Biochemist: The starting design is a 68-residue minibinder: MIKKIKTKLREIEIIIDPKGIPFVLFRIPGAEELEKVFKKIKNKEDKTDEEIIKELEKIFEEAKKEIK
Its target is the tail completion protein: MSRNHLLIASTQLVSTMVKMVKKPARERLEVFVKGLVQNSVKVGYFDDQGKHHSGMTYPTLMYLQEVHGVRSKDGLVRRQAFGKTMQLSSGDILNKTHLSLLRSLRQLKNPDAALNTFGKEAQDAIKETFGNTALLKSNAPATIKKKGFNSPLIETTELRDRLTYRVGKRGK

Computed backbone of the complex, before any changes:
Amino acid sequence: MSRNHLLIASTQLVSTMVKMVKKPARERLEVFVKGLVQNSVKVGYFDDQGKHHSGMTYPTLMYLQEVHGVRSKDGLVRRQAFGKTMQLSSGDILNKTHLSLLRSLRQLKNPDAALNTFGKEAQDAIKETFGNTALLKSNAPATIKKKGFNSPLIETTELRDRLTYRVGKRGK
Amino acid sequence: MIKKIKTKLREIEIIIDPKGIPFVLFRIPGAEELEKVFKKIKNKEDKTDEEIIKELEKIFEEAKKEIK
């Protein structure tokens, strides 16, 4: 009698716990798959960050330094912090992203961790490039100062500090 | 203006979006192929959840071979 009551109560408890804790794995996998397809990572600057003290927006400054070039005594100079960083570091960034993807897939989680891993690793690598005068100094004059202080790139501190990433819908 | 400034890296682009805002864009390698495969197998009752996960992992491993 008491054994049968314990068995019945135990069965009901287990059934309730399974319903409350366990979710269908295929529904979770669908969330993962949709998240991969519907989202991307943008690393850079955005319209809502205001203006640099030069009066230009941060996206405009990035465009000038990456794509157009800035007029100097040596002609148009492109510093290309983003392109150079991706050439040097993309392998490590992508490997870390891939590992995060596999972990999330195996744990039946959405892919947000992997998207954030790429964003943060790319952001941090580009920020470090802003501090590296050897990588950015294609035609720089002799304004090099002490490492970490008074470098020619200190005037880009606002660019470095405002660099960020956002995870968002693909194409938006 | 919609313009792509391509790098040597197929999955990472520097893009000028329609508003002229440049950024590094990253899309997950193999995501579209993974969606195609998952749509075919997600409702198959003769597959275990682990078998489905392994099929999806295979797609990422193939995409990884395309990345340095």
How do they fit together?

Structural biologist: All structures and binding outcomes here come from computation, not measurement. The binder's third strand pairs with a target strand through Val24 and Phe26. Its two helices cover hydrophobic target helices, with salt bridges to target Arg26 and Arg106.

Biochemist: Does I16P+P22A weaken or strengthen the grip?

Structural biologist: Neither, the predicted grip is essentially unchanged. In the third strand, Ala22 gives up packing against target Pro59 and Tyr63 but gains a backbone hydrogen bond to Tyr45. In the second, Pro16 keeps target Tyr63 and adds Val67. These changes may offset each other.

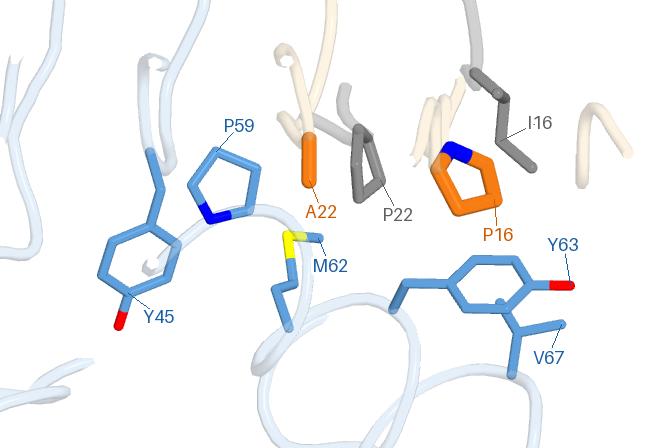
I16P+P22A, with old side chains gray, new ones orange, and target Tyr45, Pro59, Met62, Tyr63 and Val67 blue. In every panel, a dashed line is a polar contact in that particular model; the text follows the consensus of the predictions, so the two can differ.

Biochemist: Could L25V+E32D cost the binder some grip?

Structural biologist: No, the modelled grip stays as before. Old or new, strand residue 25 only grazes target Ser40 through Lys42, and helix residue 32 only brushes target Arg170, so little seems to be at stake.

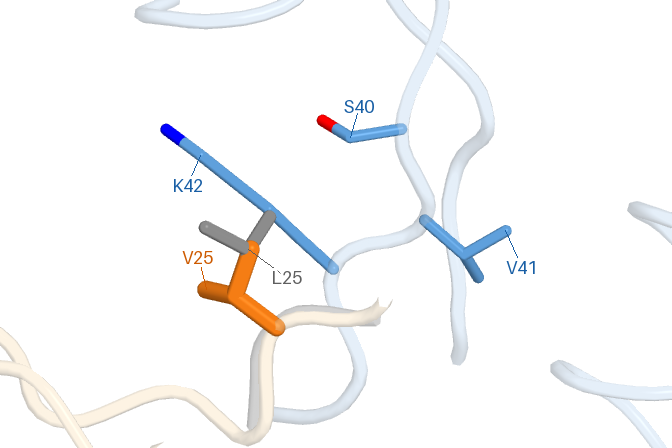
L25V beside target Ser40, Val41 and Lys42.

Biochemist: Does P22G improve binding?

Structural biologist: No, predicted binding is neither better nor worse. Unlike proline, glycine has a backbone NH to donate, and Gly22 hydrogen-bonds to the backbone of target Tyr45. Losing the ring's packing against target Pro59, Met62 and Tyr63 may cancel that gain.

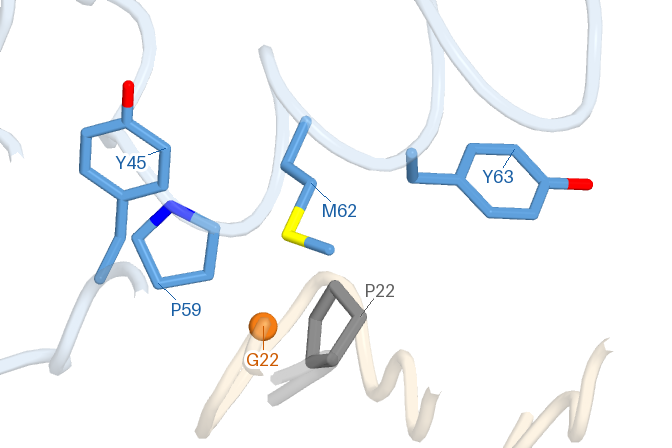
P22G with target Tyr45, Pro59, Met62 and Tyr63.

Biochemist: Is I16P+D49E a stronger binder than the running best, or a weaker one?

Structural biologist: Neither, it is expected to bind equivalently. In the second helix, Glu49 preserves the salt bridge to target Arg26 and reaches Lys22, while Pro16 loses target Tyr63.

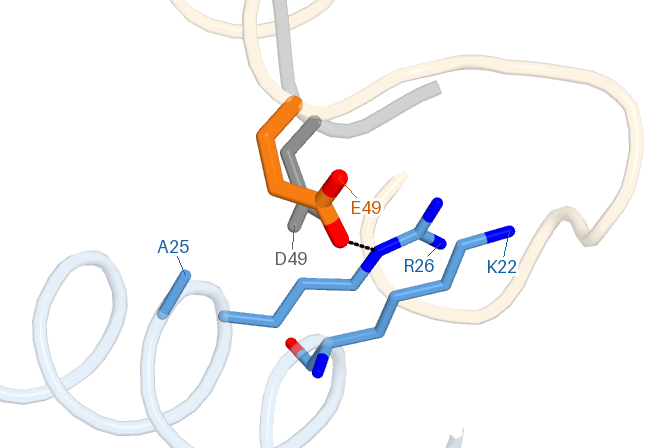
D49E with target Lys22, Ala25 and Arg26.

Biochemist: Does F60N weaken or strengthen the grip?

Structural biologist: It weakens the predicted grip. From the second helix, Phe60 nestles among target Phe32, Leu36, Leu101, Leu102 and Leu105. Small, polar asparagine scarcely reaches this patch, which probably needs hydrophobic cover.

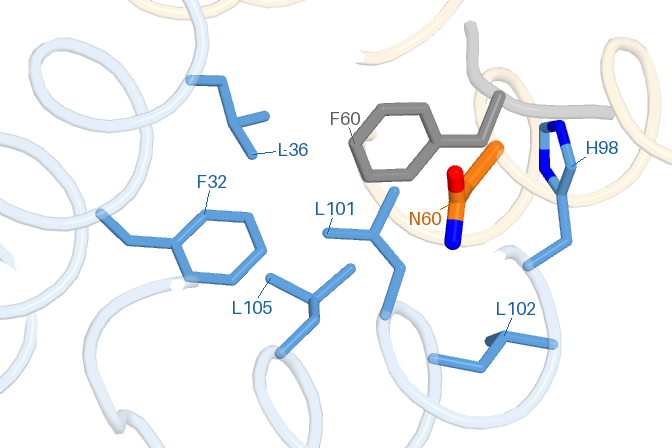
F60N facing target Phe32, Leu36, Leu101, Leu102 and Leu105.

Biochemist: Could P22Y+I52Q cost some grip?

Structural biologist: Yes, the computed grip loosens greatly. Tyr22 leaves the proline's site for target Lys42 and Phe46, and binder Val24 loses its backbone bond to target Val43, suggesting that the bulky ring disturbs strand pairing. But Gln52 also pulls away from target Arg26, so either substitution could be responsible.

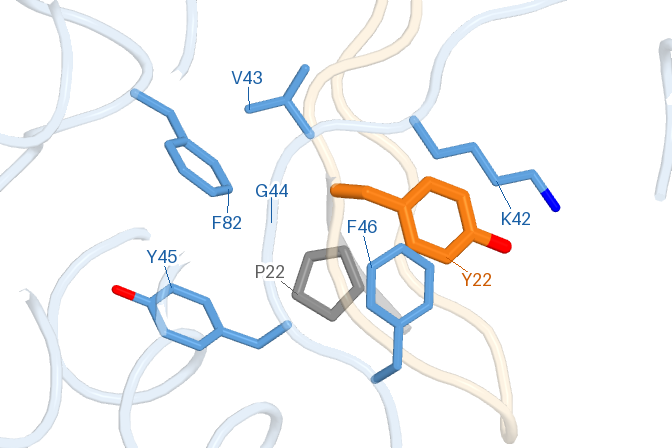
P22Y near target Lys42, Val43, Tyr45 and Phe46, with the old binder overlaid on the new pose.

Biochemist: Is D17Q+E35I+F60Q an improvement?

Structural biologist: No, a large predicted regression. Binder residue 17 still has no lasting contact, and Ile35 keeps target Val33 and Val37. Gln60 retains only Leu101 of the target's hydrophobic patch. That echoes F60N, though this candidate doesn't isolate the cause.

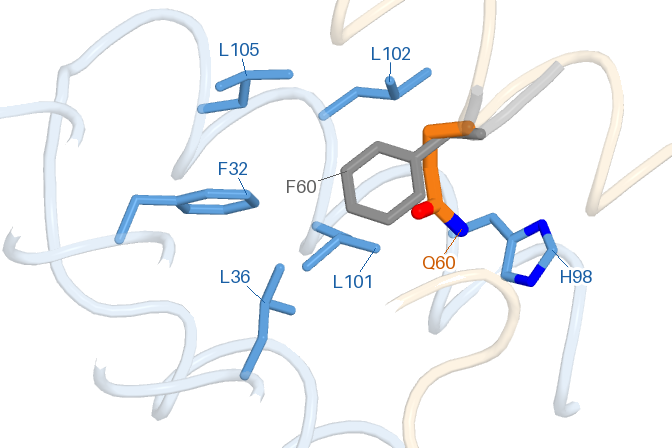
F60Q facing target Phe32, Leu36, Leu101, Leu102 and Leu105.

Biochemist: Which describes L25N+K47I+K64Y, stronger or weaker?

Structural biologist: Stronger in the prediction, so it replaces the starting design as the running best. Asn25 hydrogen-bonds to target Ser40, which leucine merely skimmed. In the second helix, Tyr64 keeps target His98 and adds packing against Leu94, as suits a broad ring. Loop residue 47 holds target Arg26 through a backbone bond before and after. No single substitution can take the credit.

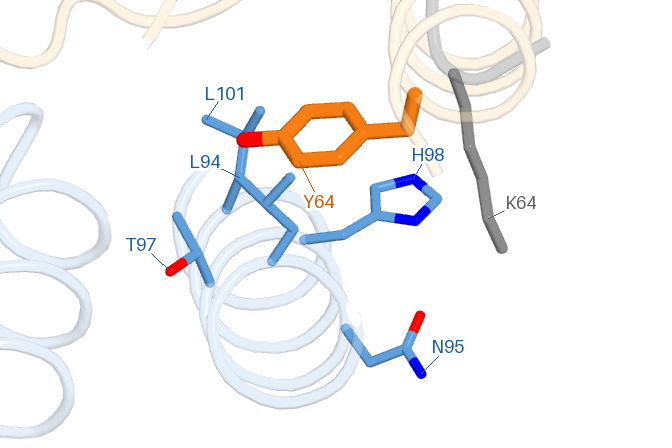
K64Y with target Leu94, Asn95 and His98.

Biochemist: Could E57L cost the binder some grip?

Structural biologist: Yes, the modelled grip loosens. Glu57, in the second helix, touches target Leu102 and forms a salt bridge with Arg106. Leucine meets target Leu105 instead, apparently too little to repay the lost charge pair.

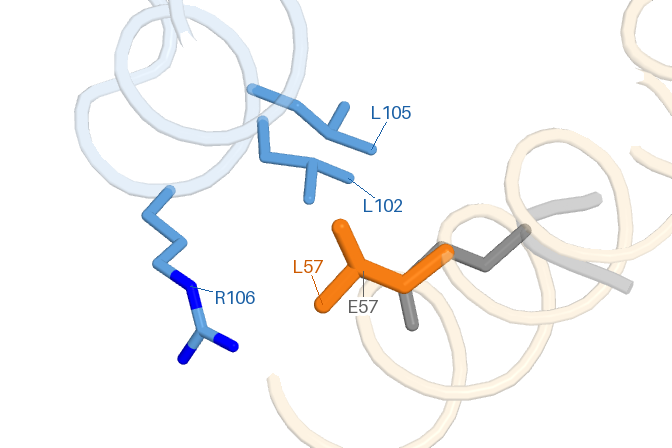
E57L with target Leu102, Leu105 and Arg106.

Biochemist: On this running best, does P22G weaken or strengthen the grip?

Structural biologist: It strengthens the predicted grip and is carried forward. Gly22 again trades ring packing for the backbone bond to target Tyr45, and binder Ile16 gains target Met62 and Glu66. Those changes also appear in the earlier P22G candidate, so the contacts don't explain the different outcome.

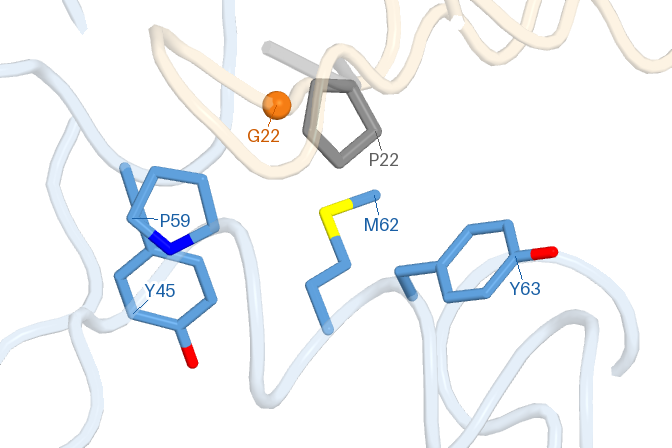
P22G with target Tyr45, Pro59, Met62 and Tyr63.

Biochemist: Does F26K+D49Q+F60E improve binding?

Structural biologist: No, it is a severe computed regression, and the binder cannot be placed reliably. In the running best, Phe26 sits against target Val41, Leu94 and Phe118, Phe60 lies among target leucines, and Asp49 pairs with target Arg26. Charging two hydrophobic sites while removing a salt bridge is plausibly too much.

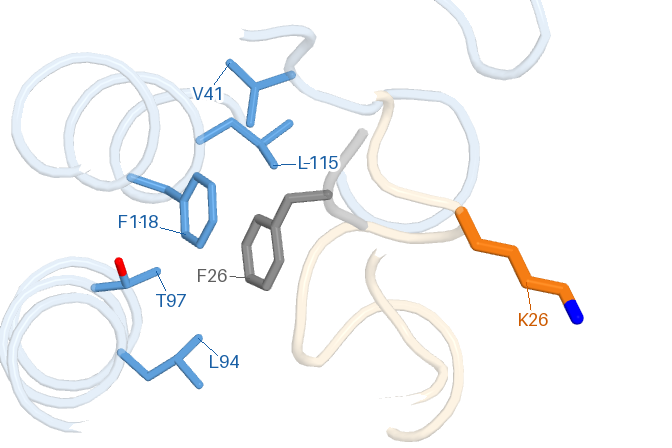
F26K overlaid on the earlier design's pose, with target Val41, Leu94, Thr97, Leu115 and Phe118.

Biochemist: Is I21E+F60L stronger or weaker than the running best?

Structural biologist: A stronger binder, as modelled, and both substitutions stay. Leu60 remains hydrophobic, keeping target Leu101 while exchanging Leu36 and Leu105 for Phe32 and Leu102. In the third strand, Glu21 still rests against target Phe46 and Asp47 and adds a hydrogen bond to the latter's backbone, despite their like charges. The two contributions can't be separated.

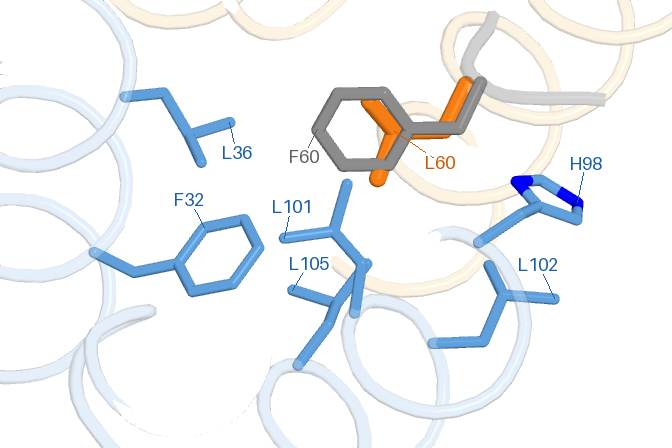
F60L among target Phe32, Leu36, Leu101, Leu102 and Leu105.

Biochemist: Does I16P alone weaken or strengthen the grip?

Structural biologist: It weakens the expected grip. Proline keeps target Tyr63 and adds Val67 but loses Met62 and Glu66, and binder Glu21 loses its bond to target Asp47. The substitution is tolerated in the earlier pairs, perhaps because Ile16 has less packing to lose in the starting design.

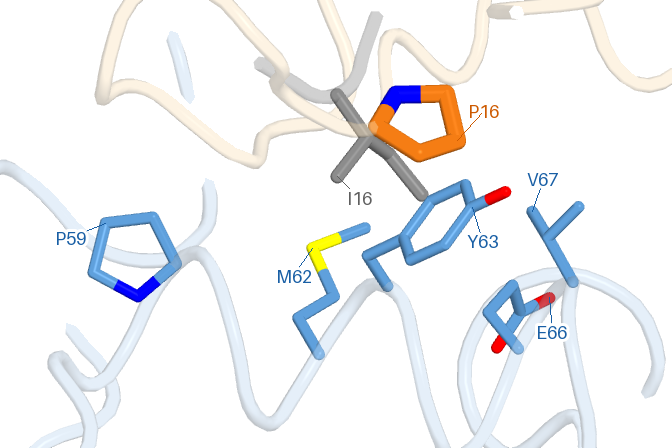
I16P with target Met62, Tyr63, Glu66 and Val67.

Biochemist: Could A31S cost some grip?

Structural biologist: No, the predicted grip holds steady. In the first helix, Ser31 keeps alanine's contacts with target Leu36 and Val37 and adds a hydrogen bond to Arg170, which may merely replace one to water. The running best keeps alanine.

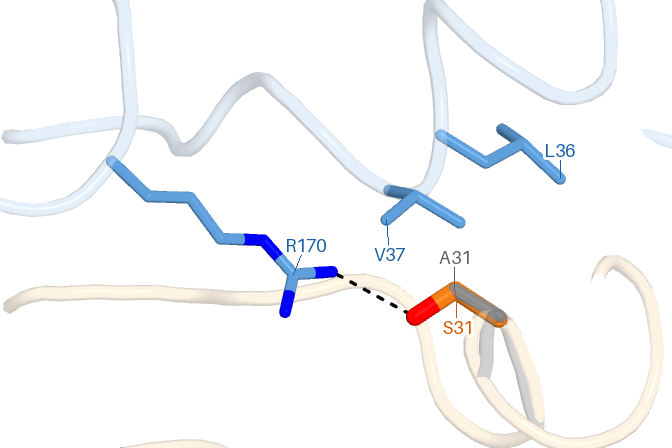
A31S with target Leu36, Val37 and Arg170.

Biochemist: Does L60V represent an improvement?

Structural biologist: No, computed binding is about the same, so leucine stays. Valine loses target Phe32 but keeps Leu101 and Leu102. Set beside asparagine, it suggests that hydrophobicity matters more here than size.

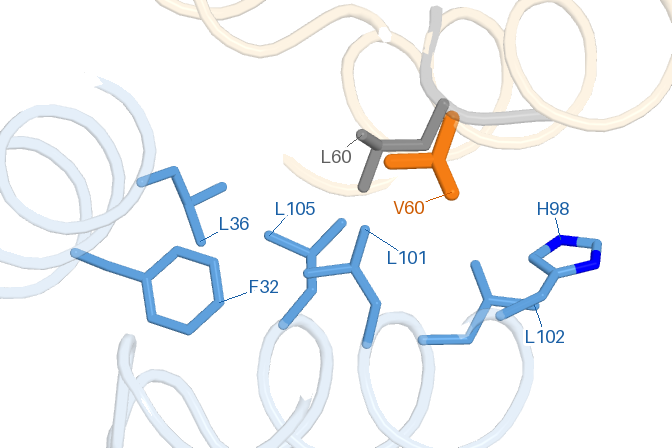
L60V facing target Phe32, Leu101 and Leu102.

Biochemist: Which describes I52Y+I53W, stronger or weaker?

Structural biologist: Far weaker, by prediction. In the second helix, Tyr52 still lies against target Arg26, but Trp53 loses isoleucine's hold on target Leu29 and Leu108. Binder Ile28 and Leu34 also lose target Leu36. The larger rings may unseat the binder, though neither is examined alone.

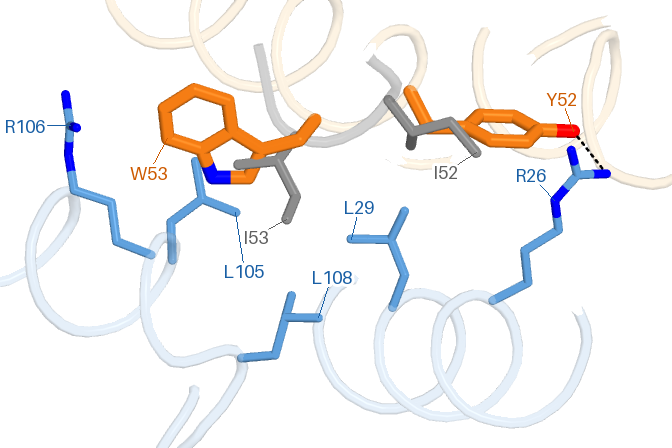
I52Y+I53W with target Arg26, Leu29 and Leu108.

Biochemist: Which design is best overall?

Structural biologist: The one carrying I21E+P22G+L25N+K47I+F60L+K64Y, predicted to bind far better than the start, with a confidently modelled interface.
Its sequence is: MIKKIKTKLREIEIIIDPKGEGFVNFRIPGAEELEKVFKKIKNKEDITDEEIIKELEKILEEAYKEIK

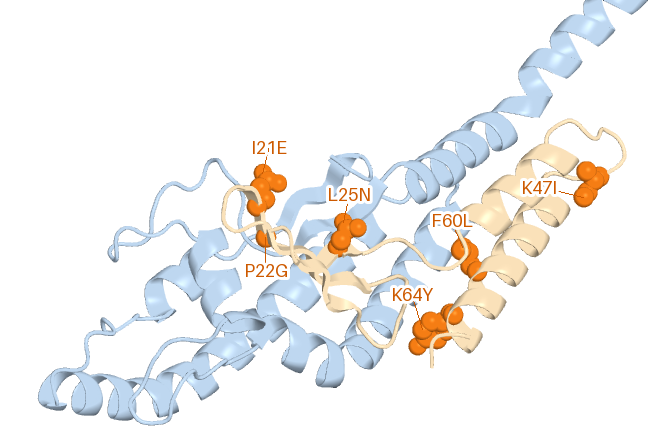
The final complex, with the target pale blue, the binder pale orange, and side chains that differ from the start as orange spheres.

Biochemist: What does this target want from a binder?

Structural biologist: The predictions favor a strand whose residues 22, 24 and 26 pair with the backbone of target Tyr45, Val43 and Val41. Glycine suits position 22, depending on context, with Ile16 packing alongside. They favor hydrophobic side chains at binder positions 24, 26, 53 and 60, with size flexible at 60, and acids at 49 and 57 facing target Arg26 and Arg106. Binder Glu21, Asn25 and Tyr64 supply hydrogen bonds in the best design, though each is supported only in combination.

The predictions argue against a polar residue at 60, leucine at 57, and proline at 16 once Gly22 is present. Less certainly, since these come with other substitutions, they disfavor a charge at 26 and bulky aromatics at 22 or at 52 and 53.